# A nanobody against a thioesterase superfamily protein

The target was a thioesterase superfamily protein from a Euryarchaeota archaeon.

Target sequence: MRLDHDLVSSVLKTDGFLRSFKLLGSTIKHDSVQIVIELTDNLLRVGSIMNGGAIATIIDFAGGLAVMNDESVLNEVTTNLSIQYISPVSKGPVTVDAKVLKRGKTISFVQIDIHDADHVLCATALGTWFIFR

Starting nanobody, numbered sequentially along the chain: QVQLQESGGGLVQAGGSLRLSCAASGTTSDDYWTGWYRQAPGKQREWVAGIDAGSNAFYADFVKGRFTISRDNAKNTVFLQMNSLKPEDTAVYYCNRLEFPPSDDGAPWGKGTQVTVSS

Structure prediction before any mutation:
């Protein structure tokens, strides 16, 4: 699949689970994807910081996008995410950076980082995706 | 090495207009996201508007419909056209950009440009 901003926007709007995320921009390269999202009230937990589950969800989405930005890939499924929650996310916009570390034939490896509005690294993840060709 | 300079602020009556500029120097590419932010005295800095490398524009709910963000890559400049200004828009306005690929240091915040809206 060839990924572009319109496709990223379309997936967020039409997905039953992901449409709660408000996209504020994207930058797409061959092996990396950056998306910017608004930190809206529906993403907050008690204590007015971003819900850890919401962080995990946007990490999984960004990693999947980076994997899908390959014309030989038909589909993908997440097989593992390891997330370090380093600092609370209390101020948006939130930046999500996915960098493909390796495009294997059946498994792809992606690093995903989360930054807050002050460019503080708030979470980092390593994940793996199974590839359908 | 990218340095950003805000300009275009000033004193204006409610209902008036201003055009803010965010000029970049030391730039390496057009492949960046730029945000406008504002900070009123005693308040936290808040996001106002953003524009990505593809010139897709985005706005916080409180300013949508009154402000227009745009970019001119030939001038390495991002603009914020502010119309129908209200006293609550009074703040120092800052721009900042997301480097691609990201860096640990991020872009430093500049001095900003003061916008004052009188009733």
């Amino acid at each position: 699949m060839r990924l572009d901003h319109d496709l990223v926007s379309s997936v967020l709007k039409t997905d039953g689970f992901l449409r709660s995320f408000k996209l504020l921009g994207s930058t797409i390269k061959h092996d990396s994807v950056q998306i910017v999202i608004e930190l809206t009230d529906n993403l907050l937990r008690v204590g007015s910081i971003m819900n850890g589950g919401a962080i995990a969800t946007i990490i999984d989405f960004a990693g999947g996008l980076a994997v899908m930005n390959d014309e030989s890939v038909l589909n993908e499924v997440t097989t593992n995410l390891s997330i370090q929650y380093i600092s609370p996310v209390s101020k948006g916009p939130v930046t999500v950076d996915a960098k493909v570390l390796k495009r294997g034939k059946t498994i792809s490896f992606v690093q995903i980082d989360i930054h807050d509005a002050d460019h503080v690294l708030c979470a980092t993840a390593l994940g793996t995706w199974f590839i359908f060709r | 090495q990218v340095q950003l300079q805000e300009s275009g602020g000033g004193l204006v009556q409610a209902g008036g207009s201003l055009r803010l500029s965010c000029a970049a120097s030391g730039t390496t590419s057009d492949d960046y996201w730029t945000g406008w932010y504002r900070q009123a005295p005693g308040k936290q800095r808040e996001w106002v508007a953003g524009i990505d490398a593809g010139s897709n524009a985005f706005y916080a709910d409180f300013v949508k419909g009154r402000f227009t963000i745009s970019r001119d890559n030939a001038k390495n400049t991002v603009f914020l056209q502010m119309n129908s200004l209200k006293p609550e828009d009074t703040a120092v306005y800052y721009c900042n950009r997301l480097e691609f690929p990201p860096s640990d240091d991020g872009a430093p915040w500049g001095k900003g440009t003061q916008v004052t809206v009188s009733s």

Nothing here was measured; all structures and binding effects were computational predictions.

## CDR3 around position 100

R97G with F100N, against the starting design as first incumbent: predicted binding was weaker. The binder's Phe100 had lain across target Thr27, Lys29, Ser32 and Gln34. Asn100 kept contact with Thr27 and Gln34 and hydrogen-bonded to Ser32 and, through backbone, to Lys29. Position 97 only grazed target His119 either way. Polar bonds may not have repaid the loss of the ring, but glycine could also have loosened the loop.

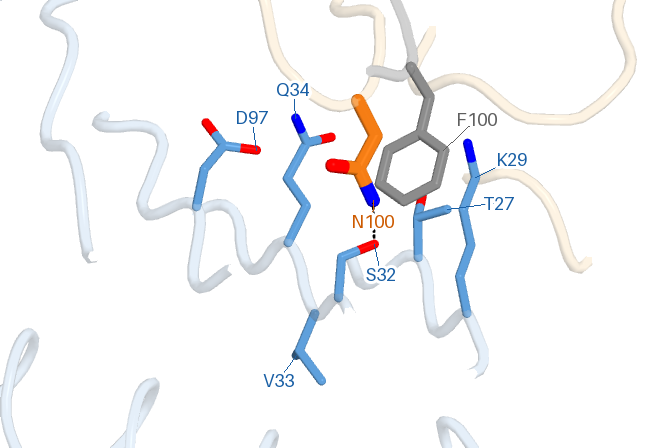
F100N near target Thr27, Lys29, Ser32 and Gln34, with the old side chain gray, the new one orange and target residues blue. Only one of the repeated predictions is pictured each time, with dashes for its possible hydrogen bonds; the discussion ignores those that don't recur across predictions.

The F100P and A107P mutant was predicted to outperform the incumbent, and replaced it. Pro100 retained only the contact with target Gln34, while Pro107 rested against target His119, which alanine had merely brushed. Elsewhere, binder Trp33, Ala53 and Pro102 gained contacts with target Gly25, Thr27 and His115, respectively. Binder Asp31 lost its salt bridge to Lys29, and binder Asn96 its hydrogen bond to His119. Proline restricts the backbone, so a stiffer CDR3 may have helped, though this mutant could not separate the two mutations.

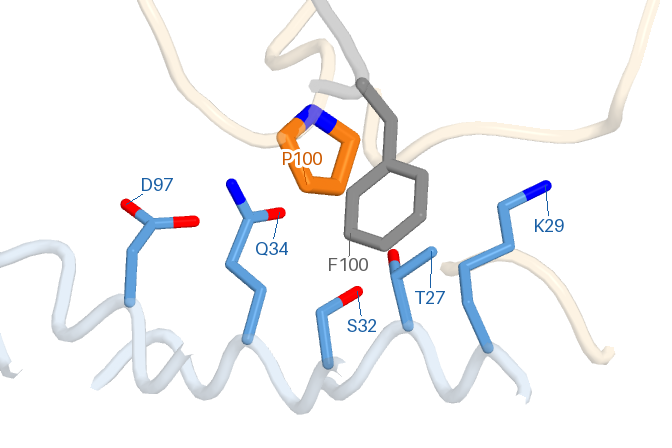
F100P beside target Thr27, Lys29, Ser32 and Gln34.

## CDR1, CDR2 and the target stretch from Leu23 to Lys29

With F58L and N96R, the modelled binder fell far short of the incumbent. Its Phe58 had covered target Leu23, Leu24 and Gly25, whereas its Asn96 had hardly reached target His119. The mutant could not be placed reliably, so there were no new contacts to read. Leucine may have been a poor substitute for a flat ring over glycine, or the long, charged arginine may not have fitted.

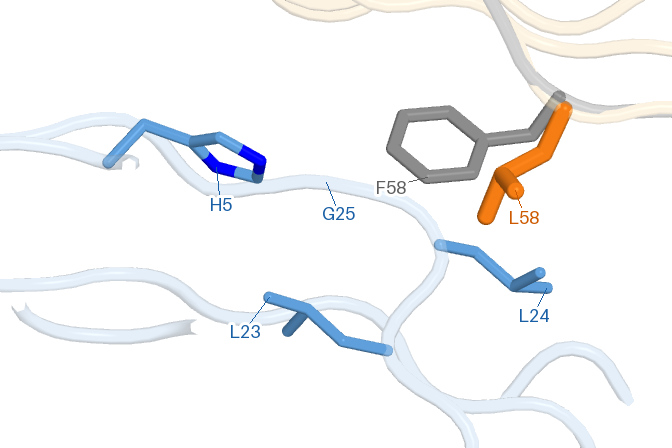
F58L laid onto the earlier design's pose, with target His5, Leu23, Leu24 and Gly25.

Relative to the incumbent, D31L with R97L seemed in the model to strongly disfavor complex formation. Binder Asp31 had only skimmed target Thr27, and binder Arg97 target His119, yet no dependable binding geometry emerged once both were leucine. Such faint contacts did not explain so large a loss.

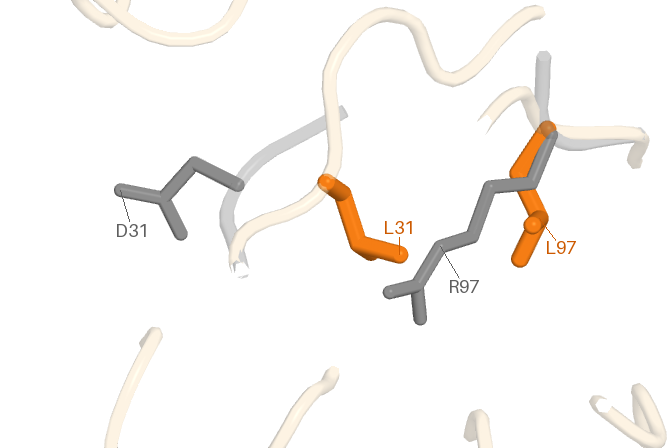
R97L and D31L laid onto the earlier design's pose, with no target residue close enough to draw.

T28V and G54N were tried together, and computed binding dropped sharply. Binder position 28 made no lasting target contact as either residue, while Asn54 added a marginal touch on target His5. The contacts offered little explanation. Glycine can adopt backbone angles that are costly for other residues, so CDR2 may have been strained, but that was only an inference.

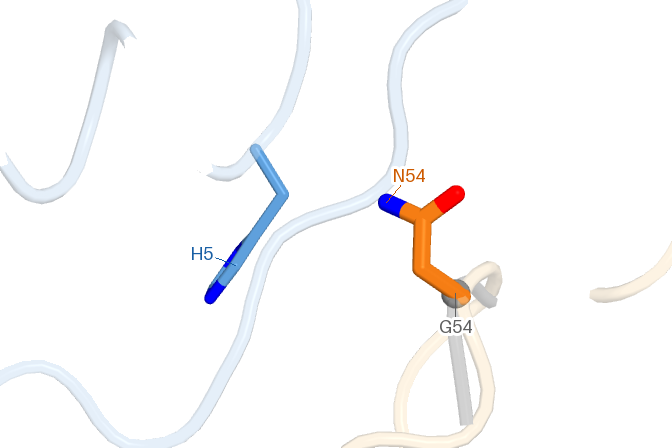
G54N near target His5.

In a word, the prediction for W33V was worse, and by a wide margin. Binder Trp33 had hydrogen-bonded to the backbone of target Leu24 and pressed against target Gly25 and Val36. With valine, the model found no convincing complex. Tryptophan offers both a broad nonpolar face and a ring NH that can donate a hydrogen bond, and valine offers neither. Because this mutation stood alone, it was good evidence that Trp33 anchored the modelled interface.

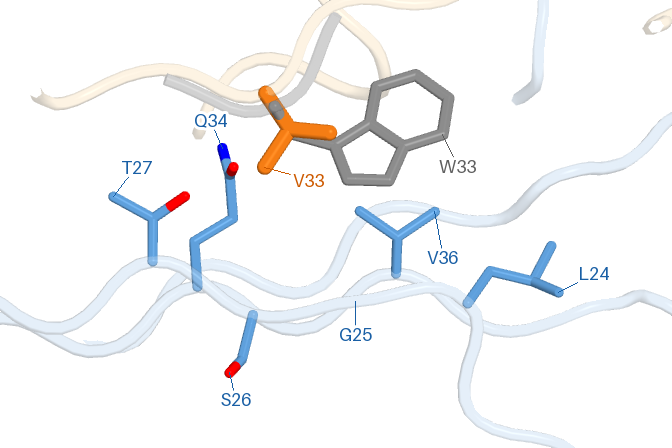
W33V laid onto the earlier design's pose, with target Leu24, Gly25 and Val36 among the residues drawn.

D30R versus the incumbent: much weaker predicted binding. In that design, binder Asp30 formed a salt bridge with target Lys29. Arg30 held no persistent target contact, and a new backbone hydrogen bond between binder Trp33 and target Thr27 did not compensate. Reversing the charge probably turned attraction to the lysine into repulsion.

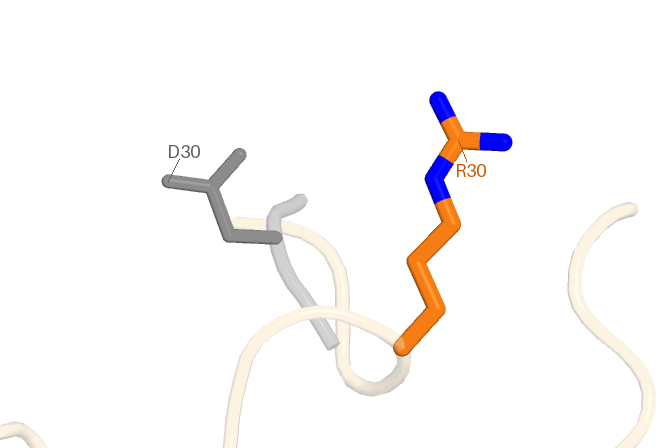
D30R with the old binder laid onto the new pose, and no target residue near enough to draw.

## CDR3 along target Gln34, Thr95 and His119

The L98P mutant's computed binding badly underperformed the incumbent's. Binder Leu98 had spanned target Gln34, Thr95 and His119, but proline reached only the first two. Further along the loop, Pro100 lost target Gln34 and Pro102 lost target His115. These knock-on losses suggested that proline, with its constrained backbone and missing amide hydrogen, had bent CDR3 out of position.

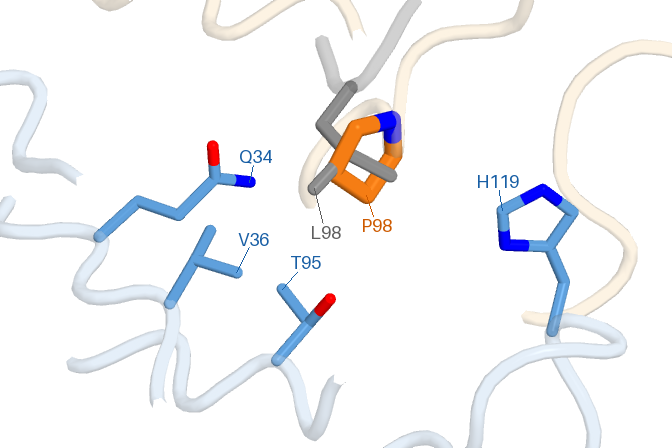
L98P among target Gln34, Val36, Thr95 and His119.

When D52N, R97K and P100L were assessed together, the modelled binder did far worse than the incumbent. Its Asp52 had sat against target Gly25 and hydrogen-bonded to the backbone of Ser26. Its Arg97 had grazed target His119, and its Pro100 had met target Gln34. The mutant gave no trustworthy placement. Asparagine is generally a weaker hydrogen-bond acceptor than charged aspartate, but any of the mutations could have been responsible.

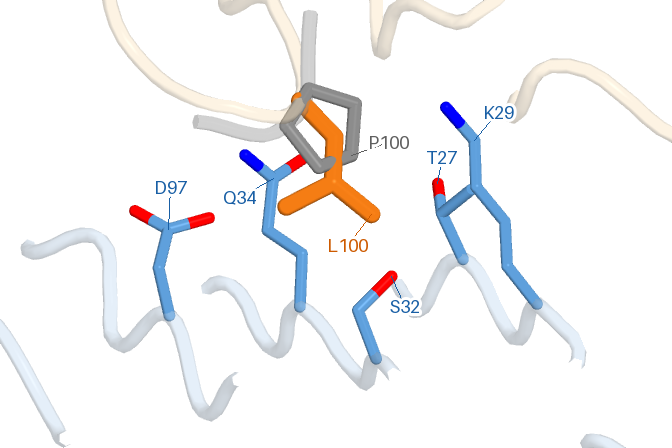
P100L near target Thr27, Lys29, Ser32 and Gln34.

Compared with the incumbent, P107N appeared to disfavor the predicted complex. Binder Pro107 had leaned on target His119, whereas asparagine scarcely reached it, and binder Pro100 also lost its contact with target Gln34. An effect seven residues away fitted the idea that Pro107 helped hold the loop's shape.

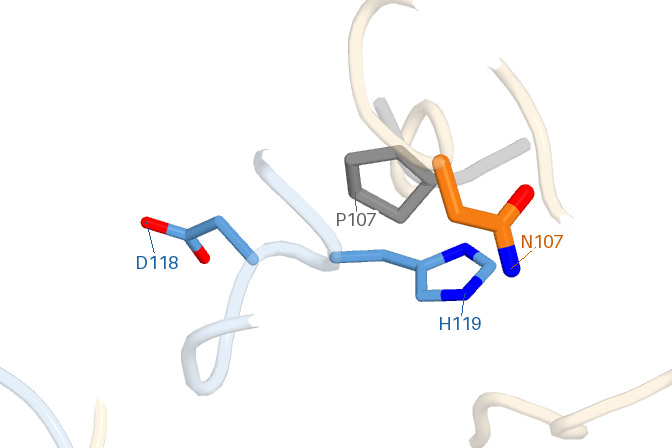
P107N beside target Asp118 and His119.

L98H was tried next; binding rose in the model, and this mutant became the incumbent. Where binder Leu98 had simply touched target Gln34, Thr95 and His119, histidine hydrogen-bonded to Thr95 and nestled against Ala117 and His119. Binder Asp31 regained its contact and salt bridge with target Lys29. Binder Trp33 traded target Gly25 for Pro93, and binder Ala53 lost target Thr27. This partly polar site seemed to suit a ring that could both fill space and hydrogen-bond while, unlike proline, leaving the backbone free.

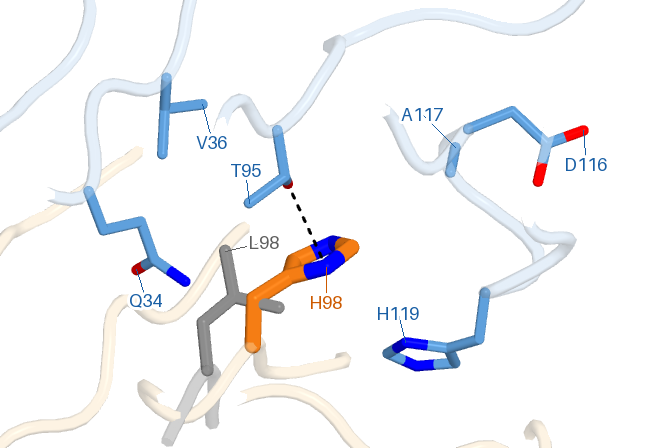
L98H among target Gln34, Thr95, Ala117 and His119.

The predicted verdict on P107A, which restored the starting residue, was worse, and greatly so. Binder Ala107 still lay against target His119, as proline had, and even gained a backbone hydrogen bond to it, so the contacts did not account for the loss. Since asparagine had also fared poorly here, proline's rigidity was the likelier asset. That suggested A107P had contributed to the earlier gain with F100P, although the surrounding loop had since changed.

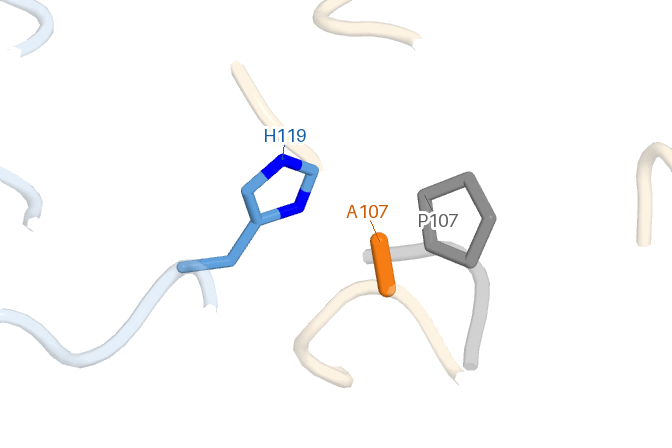
P107A next to target His119.

## The middle of CDR3 and target Asp97 and His115

E99Y, P100F and P102A versus the incumbent: stronger predicted binding, making this mutant the new incumbent. Binder Glu99 had only brushed target Gln34, whereas Tyr99 made a backbone hydrogen bond to it. Pro100 had by then been touching target Thr27 and Gln34, with a backbone hydrogen bond to Lys29. The restored Phe100 lacked that bond but spread over Thr27, Lys29, Ser32, Val33 and Gln34. Binder Ala102 kept proline's contact with target His115 and turned its contact with target Asp97 into a backbone hydrogen bond, plausibly using the amide hydrogen that proline lacks.

Elsewhere, binder Trp47 exchanged target Pro93 for Lys22, and binder Asp52 settled against target Ser26. Binder Asn96 gained Pro93 but lost a hydrogen bond to His119, while binder Asp31 lost its close fit against Lys29. Broader coverage and backbone bonding may both have helped, but no single mutation could be credited.

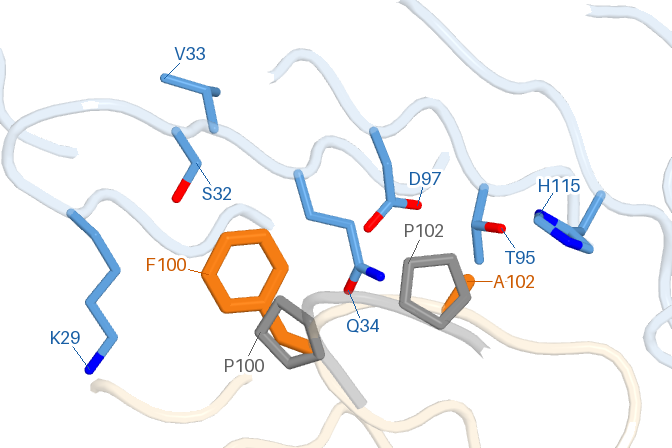
P100F and P102A with target Lys29, Ser32, Val33, Gln34, Asp97 and His115.

The mutant carrying D52E, R97D and F100Y was computed to underperform the incumbent severely. Binder Glu52 kept aspartate's contact with target Gly25 and its hydrogen bond to the Ser26 backbone, but fitted less closely against Ser26. Position 97 still only skimmed target His119. The whole binder shifted, and Tyr100 left phenylalanine's patch for target Thr95, His115 and His119, hydrogen-bonding to the last.

Binder Asn56 and Phe58 lost target His5, and Trp47 swapped target Lys22 for Pro93. New hydrogen bonds from binder Asp31 to Thr27 and Asn96 to His119 did not offset the damage. The added hydroxyl, the longer acid or the charge reversal could each have driven the shift.

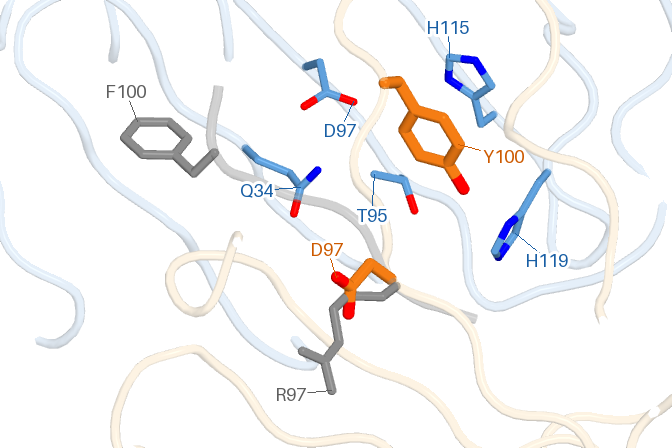
F100Y and R97D with the old binder laid onto the new pose, near target Gln34, Thr95, Asp97, His115 and His119.

With S103F, the modelled binder performed less well than the incumbent, which was retained. Binder Ser103 had lightly touched target His115 and His119. Phenylalanine only brushed His119, and binder Asp52 lost its contact with target Gly25. The large ring apparently found no surface to bury itself against.

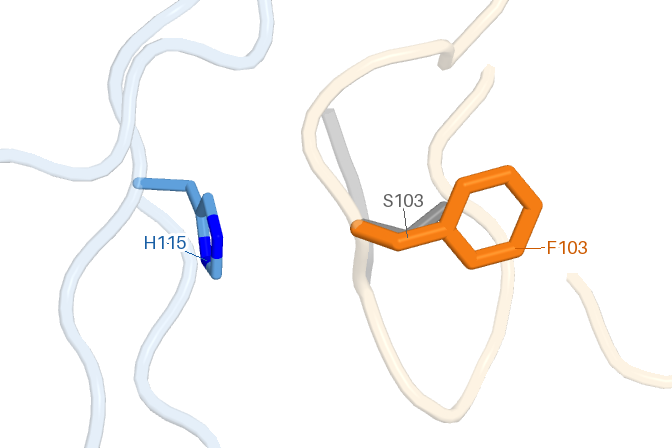
S103F near target His115.

## The interface as a whole

The best design was the mutant that introduced E99Y, P100F and P102A. It differed from the start by L98H, E99Y, P102A and A107P, with Phe100 back in place. Its predicted binding was far better than the starting design's, and its interface was modelled with confidence.

Final sequence: QVQLQESGGGLVQAGGSLRLSCAASGTTSDDYWTGWYRQAPGKQREWVAGIDAGSNAFYADFVKGRFTISRDNAKNTVFLQMNSLKPEDTAVYYCNRHYFPASDDGPPWGKGTQVTVSS

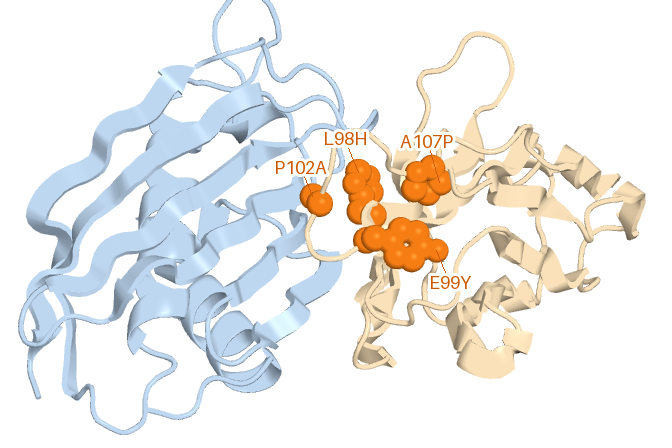
The final complex, with the target pale blue, the binder pale orange and the side chains that differ from the start as orange spheres.

The predictions favored aromatic cover over the target's exposed strands. Binder Trp33 bonded to the backbone of target Leu24 and met Val36 and Pro93, with Trp47 and Phe58 covering the stretch from Lys22 to Gly25. They also favored keeping acidic CDR1 residues near target Lys29. Binder Asp52, bonded to the Ser26 backbone, stayed too, though it was never tested alone.

In CDR3, the clearest predicted preferences were histidine at 98, among target Thr95, Ala117 and His119, and proline at 107. The best design also had Phe100 over target Gln34 and its neighbors, with backbone hydrogen bonds from binder positions 99 and 102 to target Gln34 and Asp97.

Single mutations argued against shrinking binder Trp33, putting a positive charge at 30, placing proline at 98, removing proline at 107 or adding a bulky ring at 103. Every mutant that altered binder Arg97 also fared worse in the predictions, but always alongside other mutations, so keeping it was only a precaution.